Target, Rap1a immunity protein domain-containing protein from Pseudomonas: MKAGIVAVAVLAGMCGLDTYAHAETGNEMAENCRAFLKEKIPSDKYFNAGVCAGFVHGVTDTLVLARVASPETIAICIPHEGFTMGQAAKVLLKYLDDHPETLHENVSMLAAQAYRAAYPCN

Starting nanobody (VHH), numbered sequentially along the chain: QLQLVESGGGLVQAGGSLRLSCTASGSTYAMGWFRQGPGKEREFVAVISWSSGITYYVDSVKGRFTISRDNAKNTLYLQMNSLKSEDTAVYYCAAISYRGYKLIYYWGKGTRVTVSS

Structure prediction before any mutation:
């Protein structure tokens, strides 16, 4: 849908036909985040880990900024103090692993669903 | 006490450009611009995250306005190009702190932009 959680930074995937840099679905991002969350990231997976870290940073930051623009529309309350990109990646990966039937879908939408489930505004 | 000092407003012809500045007395999570036209409620214009540089714009200004920051000077900018009469408003700098789950807004006094046809 055109409304809601869409942000310019989240739409960067429009260039993504490159197989190596392709991270448009839950399947691809789950693999990236598994790499990011390893205690020692394999040298051939540094780029994949970086894609995960950048993605979860961009999405969570965008969700906070979206509340500035449309406070009544966004009900996702990302914690501030102590919240890390490792935690953001763990939350996303758990959601993806728990919902394998959705892994073919757009990862930006799945991430918003993951963070809405984990961090509702109450 | 976060303090915000705006400058750069003025009178400009339609199609022209202006650059607004806002200097903050300390760092915040994000800074942005809001505007209030005659007889209208204050509306969101643009916001930038201070750490990531990610931006978000209201649709009516996208492609014409550019928000940017200079973290070393704690200064926010709004470059306004291709100005239209409907852009006439008092423009307010906002600093946004993020505590727990709550967004806390600090407002400047505003700078007037008038676009004449």

All structures and changes in binding reported here were predicted, not measured.

## Round 1: Leu103Asp

Of the starting design and its Leu103Asp variant, the better predicted binder was the starting design, which remained the working design. Binder Leu103 had rested against target Arg67 and Val68, whereas the variant could not be placed reliably. A carboxylate probably suited this nonpolar contact poorly, despite the nearby arginine.

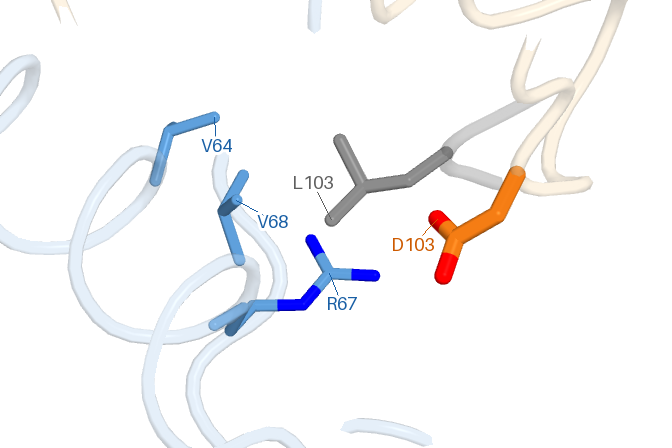
Leu103Asp overlaid on the earlier pose, with the old side chain gray, the new one orange and target Val64, Arg67 and Val68 blue. Each close-up shows one of several predicted models, with close polar atoms joined by dashes; a bond that most other predictions lack is treated as absent in the text.

## Round 2: Tyr105Pro

Against the working design, Tyr105Pro lost on predicted affinity. Binder Tyr105 had only grazed target Arg67 and Val68, yet the variant had no dependable pose. Proline's backbone constraint may have mattered more than those contacts.

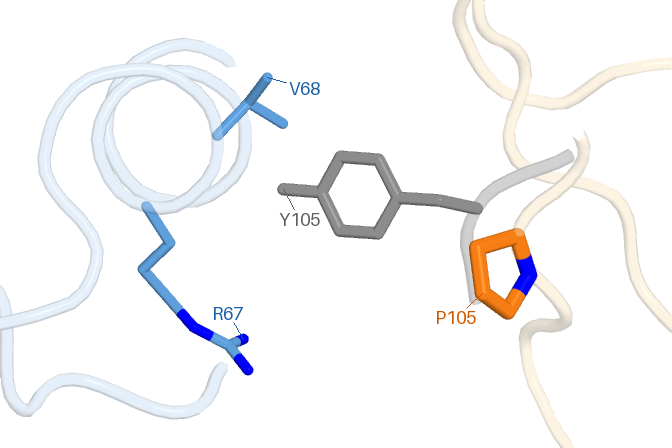
Tyr105Pro overlaid on the earlier pose, with target Arg67 and Val68.

## Round 3: Leu103Tyr

The affinity computed for Leu103Tyr trailed that of the working design. No convincing arrangement replaced the packing of binder Leu103 against target Arg67 and Val68. Together with the aspartate result, this suggested a preference for a medium-sized aliphatic side chain.

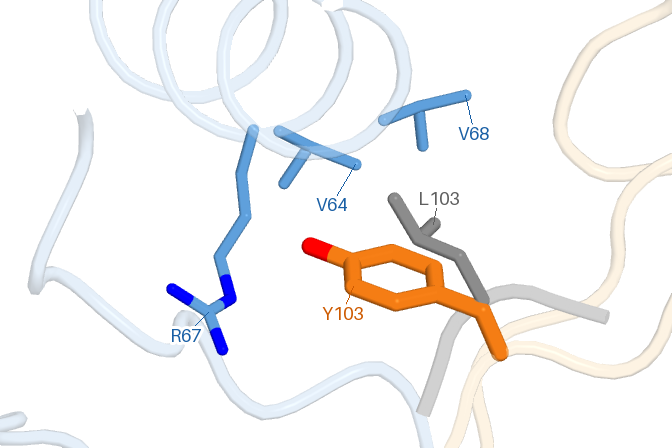
Leu103Tyr with target Val64, Arg67 and Val68.

## Round 4: Tyr29Asp, Tyr56Gly and Tyr101Phe

Between the Tyr29Asp/Tyr56Gly/Tyr101Phe variant and the working design, the prediction favored the working design. Binder Tyr29 had contacted target Asp61 and Val64, Tyr56 target Ala69, and Tyr101 target Arg67 and Cys77. The variant's pose was uncertain. Charge repulsion at target Asp61 and lost packing were plausible causes, but neither was isolated.

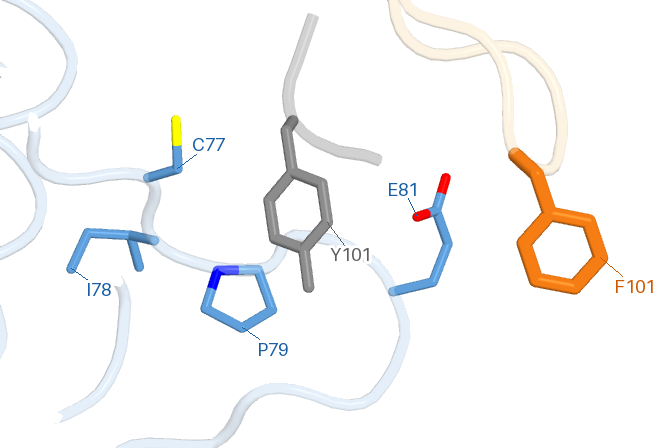
Tyr101Phe overlaid on the earlier pose, with target Cys77, Ile78, Pro79 and Glu81.

## Round 5: Val47Tyr

Val47Tyr lost to the working design on modelled affinity. Binder Val47 had sat against Leu65 and Val68 on the target helix, and the variant lacked a credible pose. Tyrosine was probably too bulky for this hydrophobic contact.

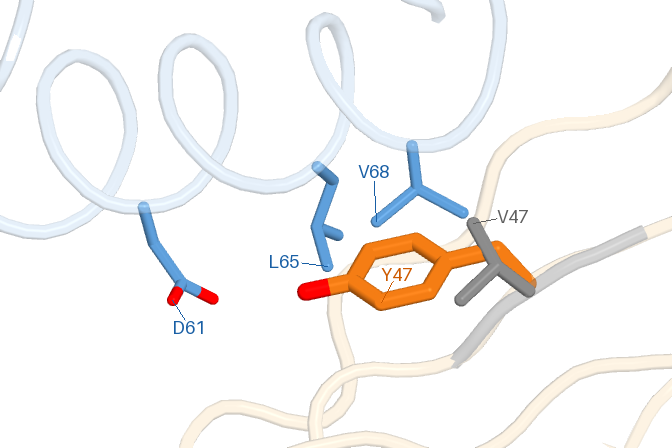
Val47Tyr overlaid on the earlier pose, with target Asp61, Leu65 and Val68.

## Round 6: Tyr29Gln

With Tyr29Gln, predicted affinity fell below that of the working design. Binder Tyr29 had hydrogen-bonded to target Asp61 while packing against target Val64; the variant's contacts could not be assigned. Glutamine can donate a hydrogen bond, but presumably lacked the ring's reach and packing surface.

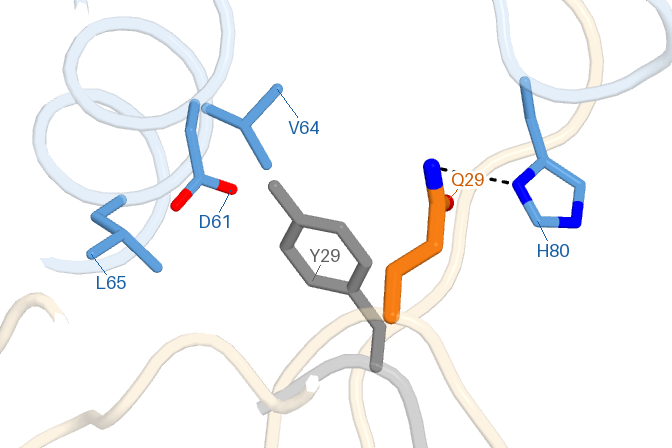
Tyr29Gln with target Asp61, Val64, Leu65 and His80.

## Round 7: Ile96His

Of the Ile96His variant and the working design, the latter was expected to bind better. Binder Ile96 had lain against target Val68, and no reliable complex emerged with histidine. A polar ring was likely a poorer partner for valine's methyl groups.

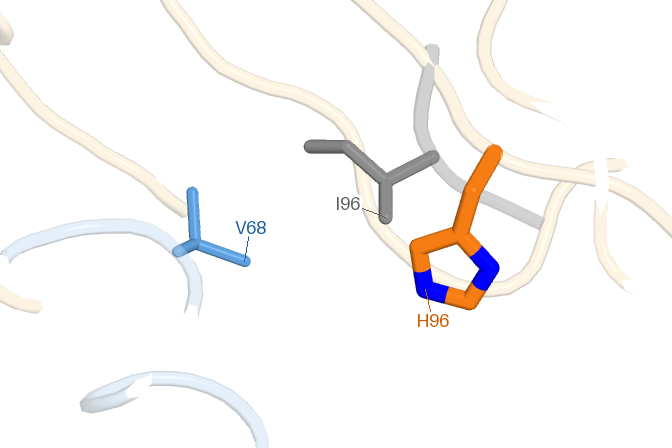
Ile96His overlaid on the earlier pose, with target Val68.

## Round 8: Tyr29Ser, Ser52His and Ile54Leu

Against the working design, Tyr29Ser/Ser52His/Ile54Leu lost on computed affinity. Binder Tyr29 and Ser52 had hydrogen-bonded to target Asp61, and binder Ile54 had covered target Gly58 and Leu65. The variant's placement was unresolved. Disrupted bonding to the aspartate may have contributed, although no single substitution could be blamed.

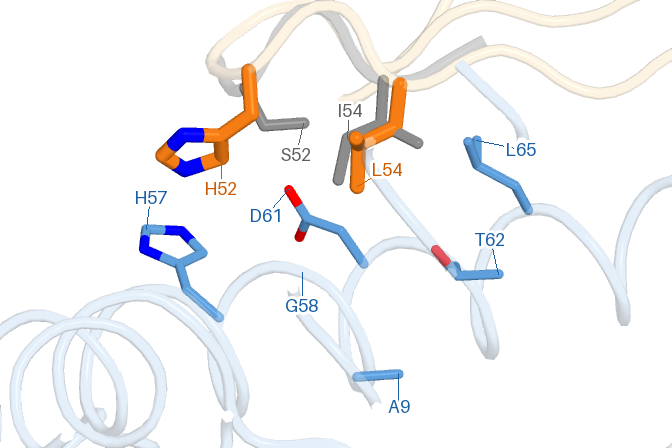
Ile54Leu and Ser52His with target His57, Gly58, Asp61 and Leu65.

## Round 9: Ser97Ile

The predicted affinity of Ser97Ile exceeded that of the working design, and the substitution was carried forward. Neither side chain made a persistent target contact. Elsewhere, binder Ile54 exchanged target Gly58 for Asp61, and binder Leu103 lost target Val68. These shifts did not explain the gain.

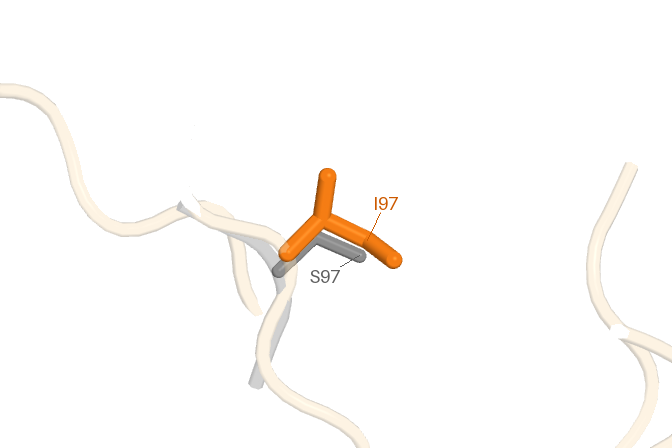
Ser97Ile, with no target residue near enough to be drawn.

## Round 10: Gly100Thr

Between the Gly100Thr variant and the working design, the stronger modelled binder was the working design. The backbone of binder Gly100 had hydrogen-bonded to the target's His80 backbone and to its Glu81. Threonine only brushed those residues, although binder Leu103 regained target Val68. A branched side chain may have hindered the close approach that glycine allowed.

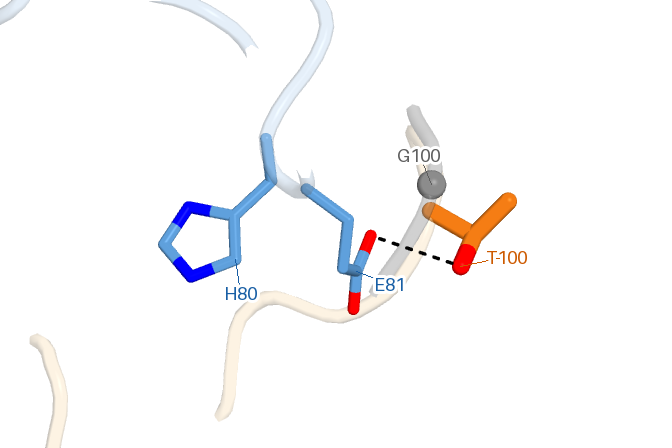
Gly100Thr with target His80 and Glu81.

## Round 11: Tyr101Arg

Against the working design, Tyr101Arg won on predicted affinity and was retained. Arginine kept the backbone hydrogen bond to target Arg67 and the packing against target Cys77, while adding contact with target Pro79 and a hydrogen bond to the backbone of target Pro120. A long, flexible donor apparently suited this loop region.

Elsewhere, binder Tyr56 gained target Leu65. Target Val68 gained packing from binder Leu103 and a hydrogen bond to its backbone from binder Tyr105, but lost contact with binder Phe34, Phe44 and Val47.

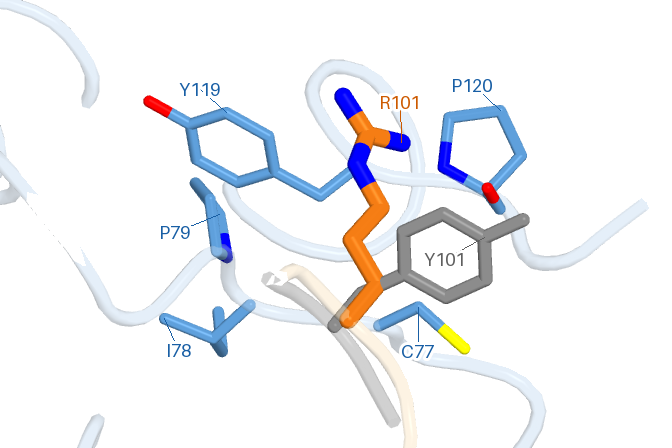
Tyr101Arg with target Cys77, Pro79 and Pro120.

## Round 12: Thr55Val

The affinity modelled for Thr55Val trailed that of the working design. Binder Thr55 had skimmed target Leu65, while valine made no lasting contact. Binder Phe34, Phe44 and Val47 recovered target Val68, but binder Leu103 lost it, and binder Tyr56 lost target Leu65 and Ala66. The cost therefore seemed indirect.

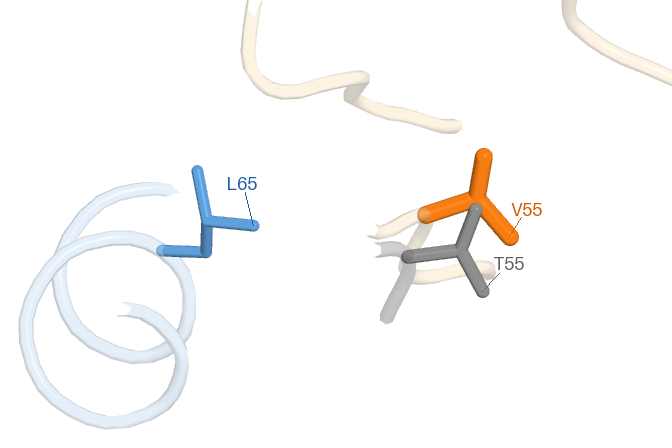
Thr55Val with target Leu65.

## Round 13: Ser49Ala, Tyr98Ile and Arg101Lys

Of the working design and the Ser49Ala/Tyr98Ile/Arg101Lys variant, the better predicted binder was the variant, which became the working design. Binder Ala49 replaced serine's hydrogen bond to target Asp61 with packing and kept target Leu65. Binder Ile98 stayed against target Val64 and His80, without the former hydrogen bonds to target Ile78 and His80. Binder Lys101 preserved arginine's hydrogen bonds and traded target Pro79 for Cys121.

Binder Phe34 and Val47 also regained target Val68, binder Ile54 moved from target Asp61 and Leu65 to Gly58, and binder Gly100 lost its bond to target His80. Better nonpolar fit may have outweighed the lost hydrogen bonds, but no substitution could be credited alone.

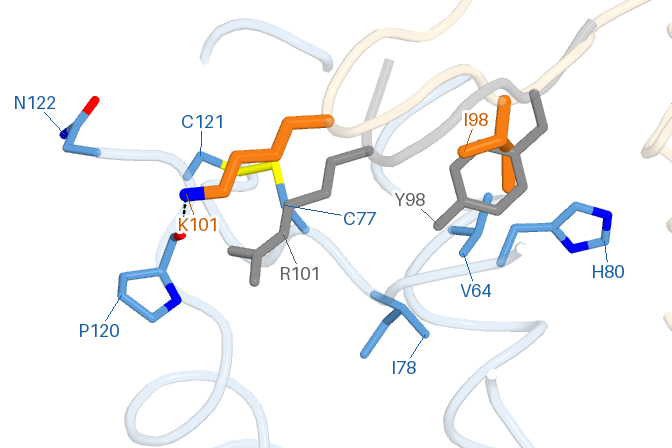
Arg101Lys and Tyr98Ile with target Val64, Cys77, His80, Pro120 and Cys121.

## Round 14: Ser52Tyr, Ile54Met and Ile98Val

Ser52Tyr/Ile54Met/Ile98Val lost heavily to the working design on computed affinity. Binder Tyr52 leaned on target His57 in place of serine's hydrogen bond to target Asp61. Binder Met54 extended its contact from target Gly58 to include Asp61 and Leu65, while binder Val98 lost target Val64 and binder Ala49 lost target Asp61. The missing hydrogen bond and reduced packing at position 98 were plausible but inseparable causes.

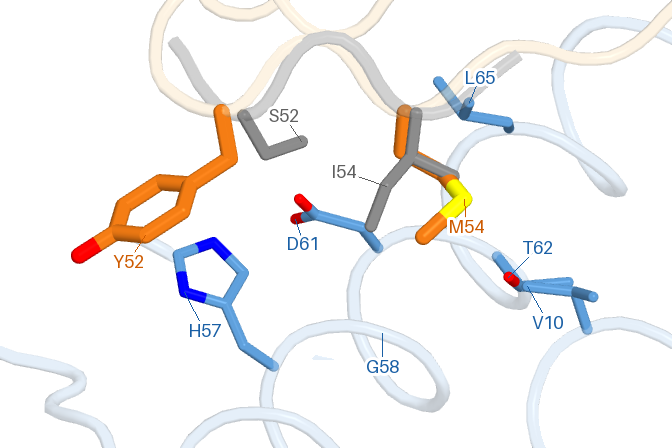
Ile54Met and Ser52Tyr with target His57, Gly58, Asp61 and Leu65.

## Round 15: Tyr29His

The affinity predicted for Tyr29His fell far below that of the working design. Histidine retained contact with target His80 but lost tyrosine's hydrogen bond to target Asp61 and its packing against target Val64. Binder Ile54 also replaced Ala49 against the aspartate. As with glutamine, the shorter side chain probably could not span the site.

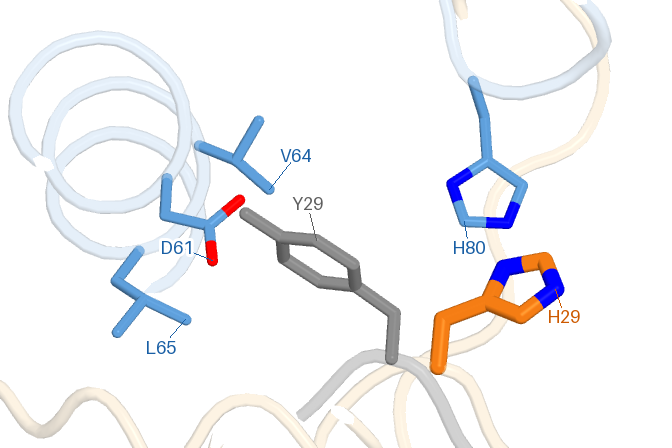
Tyr29His with target Asp61, Val64, Leu65 and His80.

## Round 16: Tyr29Lys, Val47Ile and Leu103Tyr

Of the Tyr29Lys/Val47Ile/Leu103Tyr variant and the working design, the latter was by far the better predicted binder. The replaced residues had together engaged target Asp61, Val64, Leu65, Arg67, Val68 and His80, and the variant yielded no trustworthy pose. Leu103Tyr and other replacements of Tyr29 had been unfavorable alone; the effect of Val47Ile remained unknown.

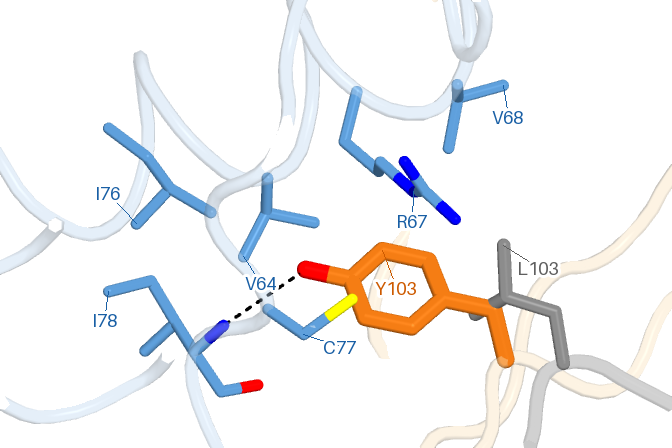
Leu103Tyr with target Val64, Arg67, Val68 and Cys77.

## Round 17: Lys101Trp

Against the working design, Lys101Trp lost by a wide margin on predicted affinity. Tryptophan kept the contacts with target Arg67 and Cys77, but lost the packing against target Cys121 and the hydrogen bond to target Pro120. Binder Gly100 recovered its bond to target His80, which did not compensate. Like tyrosine, the rigid ring seemed unable to reach the backbone that arginine and lysine engaged.

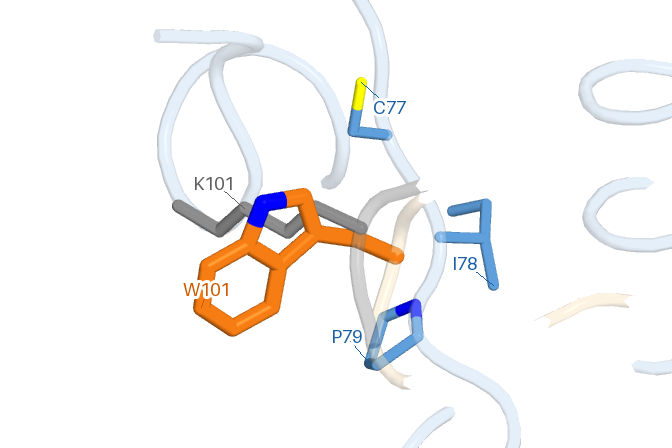
Lys101Trp, with the earlier binder overlaid on the new pose, beside target Cys77, Ile78 and Pro79.

## Overall design and target preferences

The best design of the series carried Ser49Ala, Ser97Ile, Tyr98Ile and Tyr101Lys. It was predicted to bind far better than the starting design, and its interface was modelled with confidence.

Final nanobody: QLQLVESGGGLVQAGGSLRLSCTASGSTYAMGWFRQGPGKEREFVAVIAWSSGITYYVDSVKGRFTISRDNAKNTLYLQMNSLKSEDTAVYYCAAIIIRGKKLIYYWGKGTRVTVSS

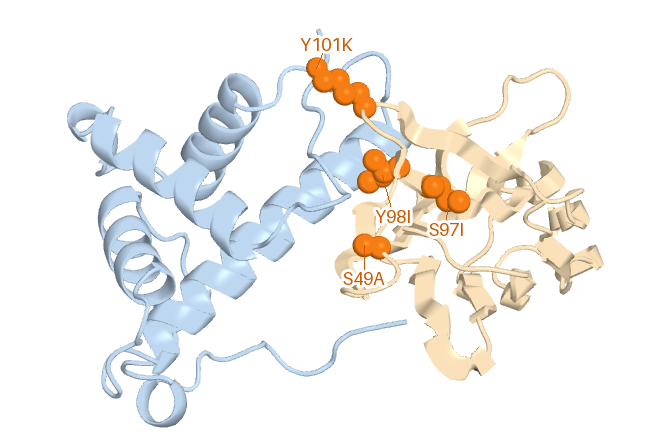
The final complex, with the target pale blue, the binder pale orange and side chains that differ from the start as orange spheres.

The predictions favored a nonpolar binder surface over the target's helical Val64, Leu65, Val68 and Ala69, supplied by aromatic Phe34, Phe44 and Tyr56 and aliphatic Val47, Ala49, Ile96, Ile98 and Leu103. Target Asp61 was best served by hydroxyl donors at binder Tyr29 and Ser52, with direct evidence only for Tyr29. At the target loops, the predictions favored glycine at binder position 100 and a long basic side chain at 101 that reached the backbone of target Pro120. Binder Ile97 and Thr55 were preferred despite little or no target contact.

The changes to avoid, by these predictions, were shorter side chains at binder position 29, aromatic bulk at 47 or 103, aspartate at 103, histidine at 96, threonine at 100, an aromatic ring at 101 and proline at 105.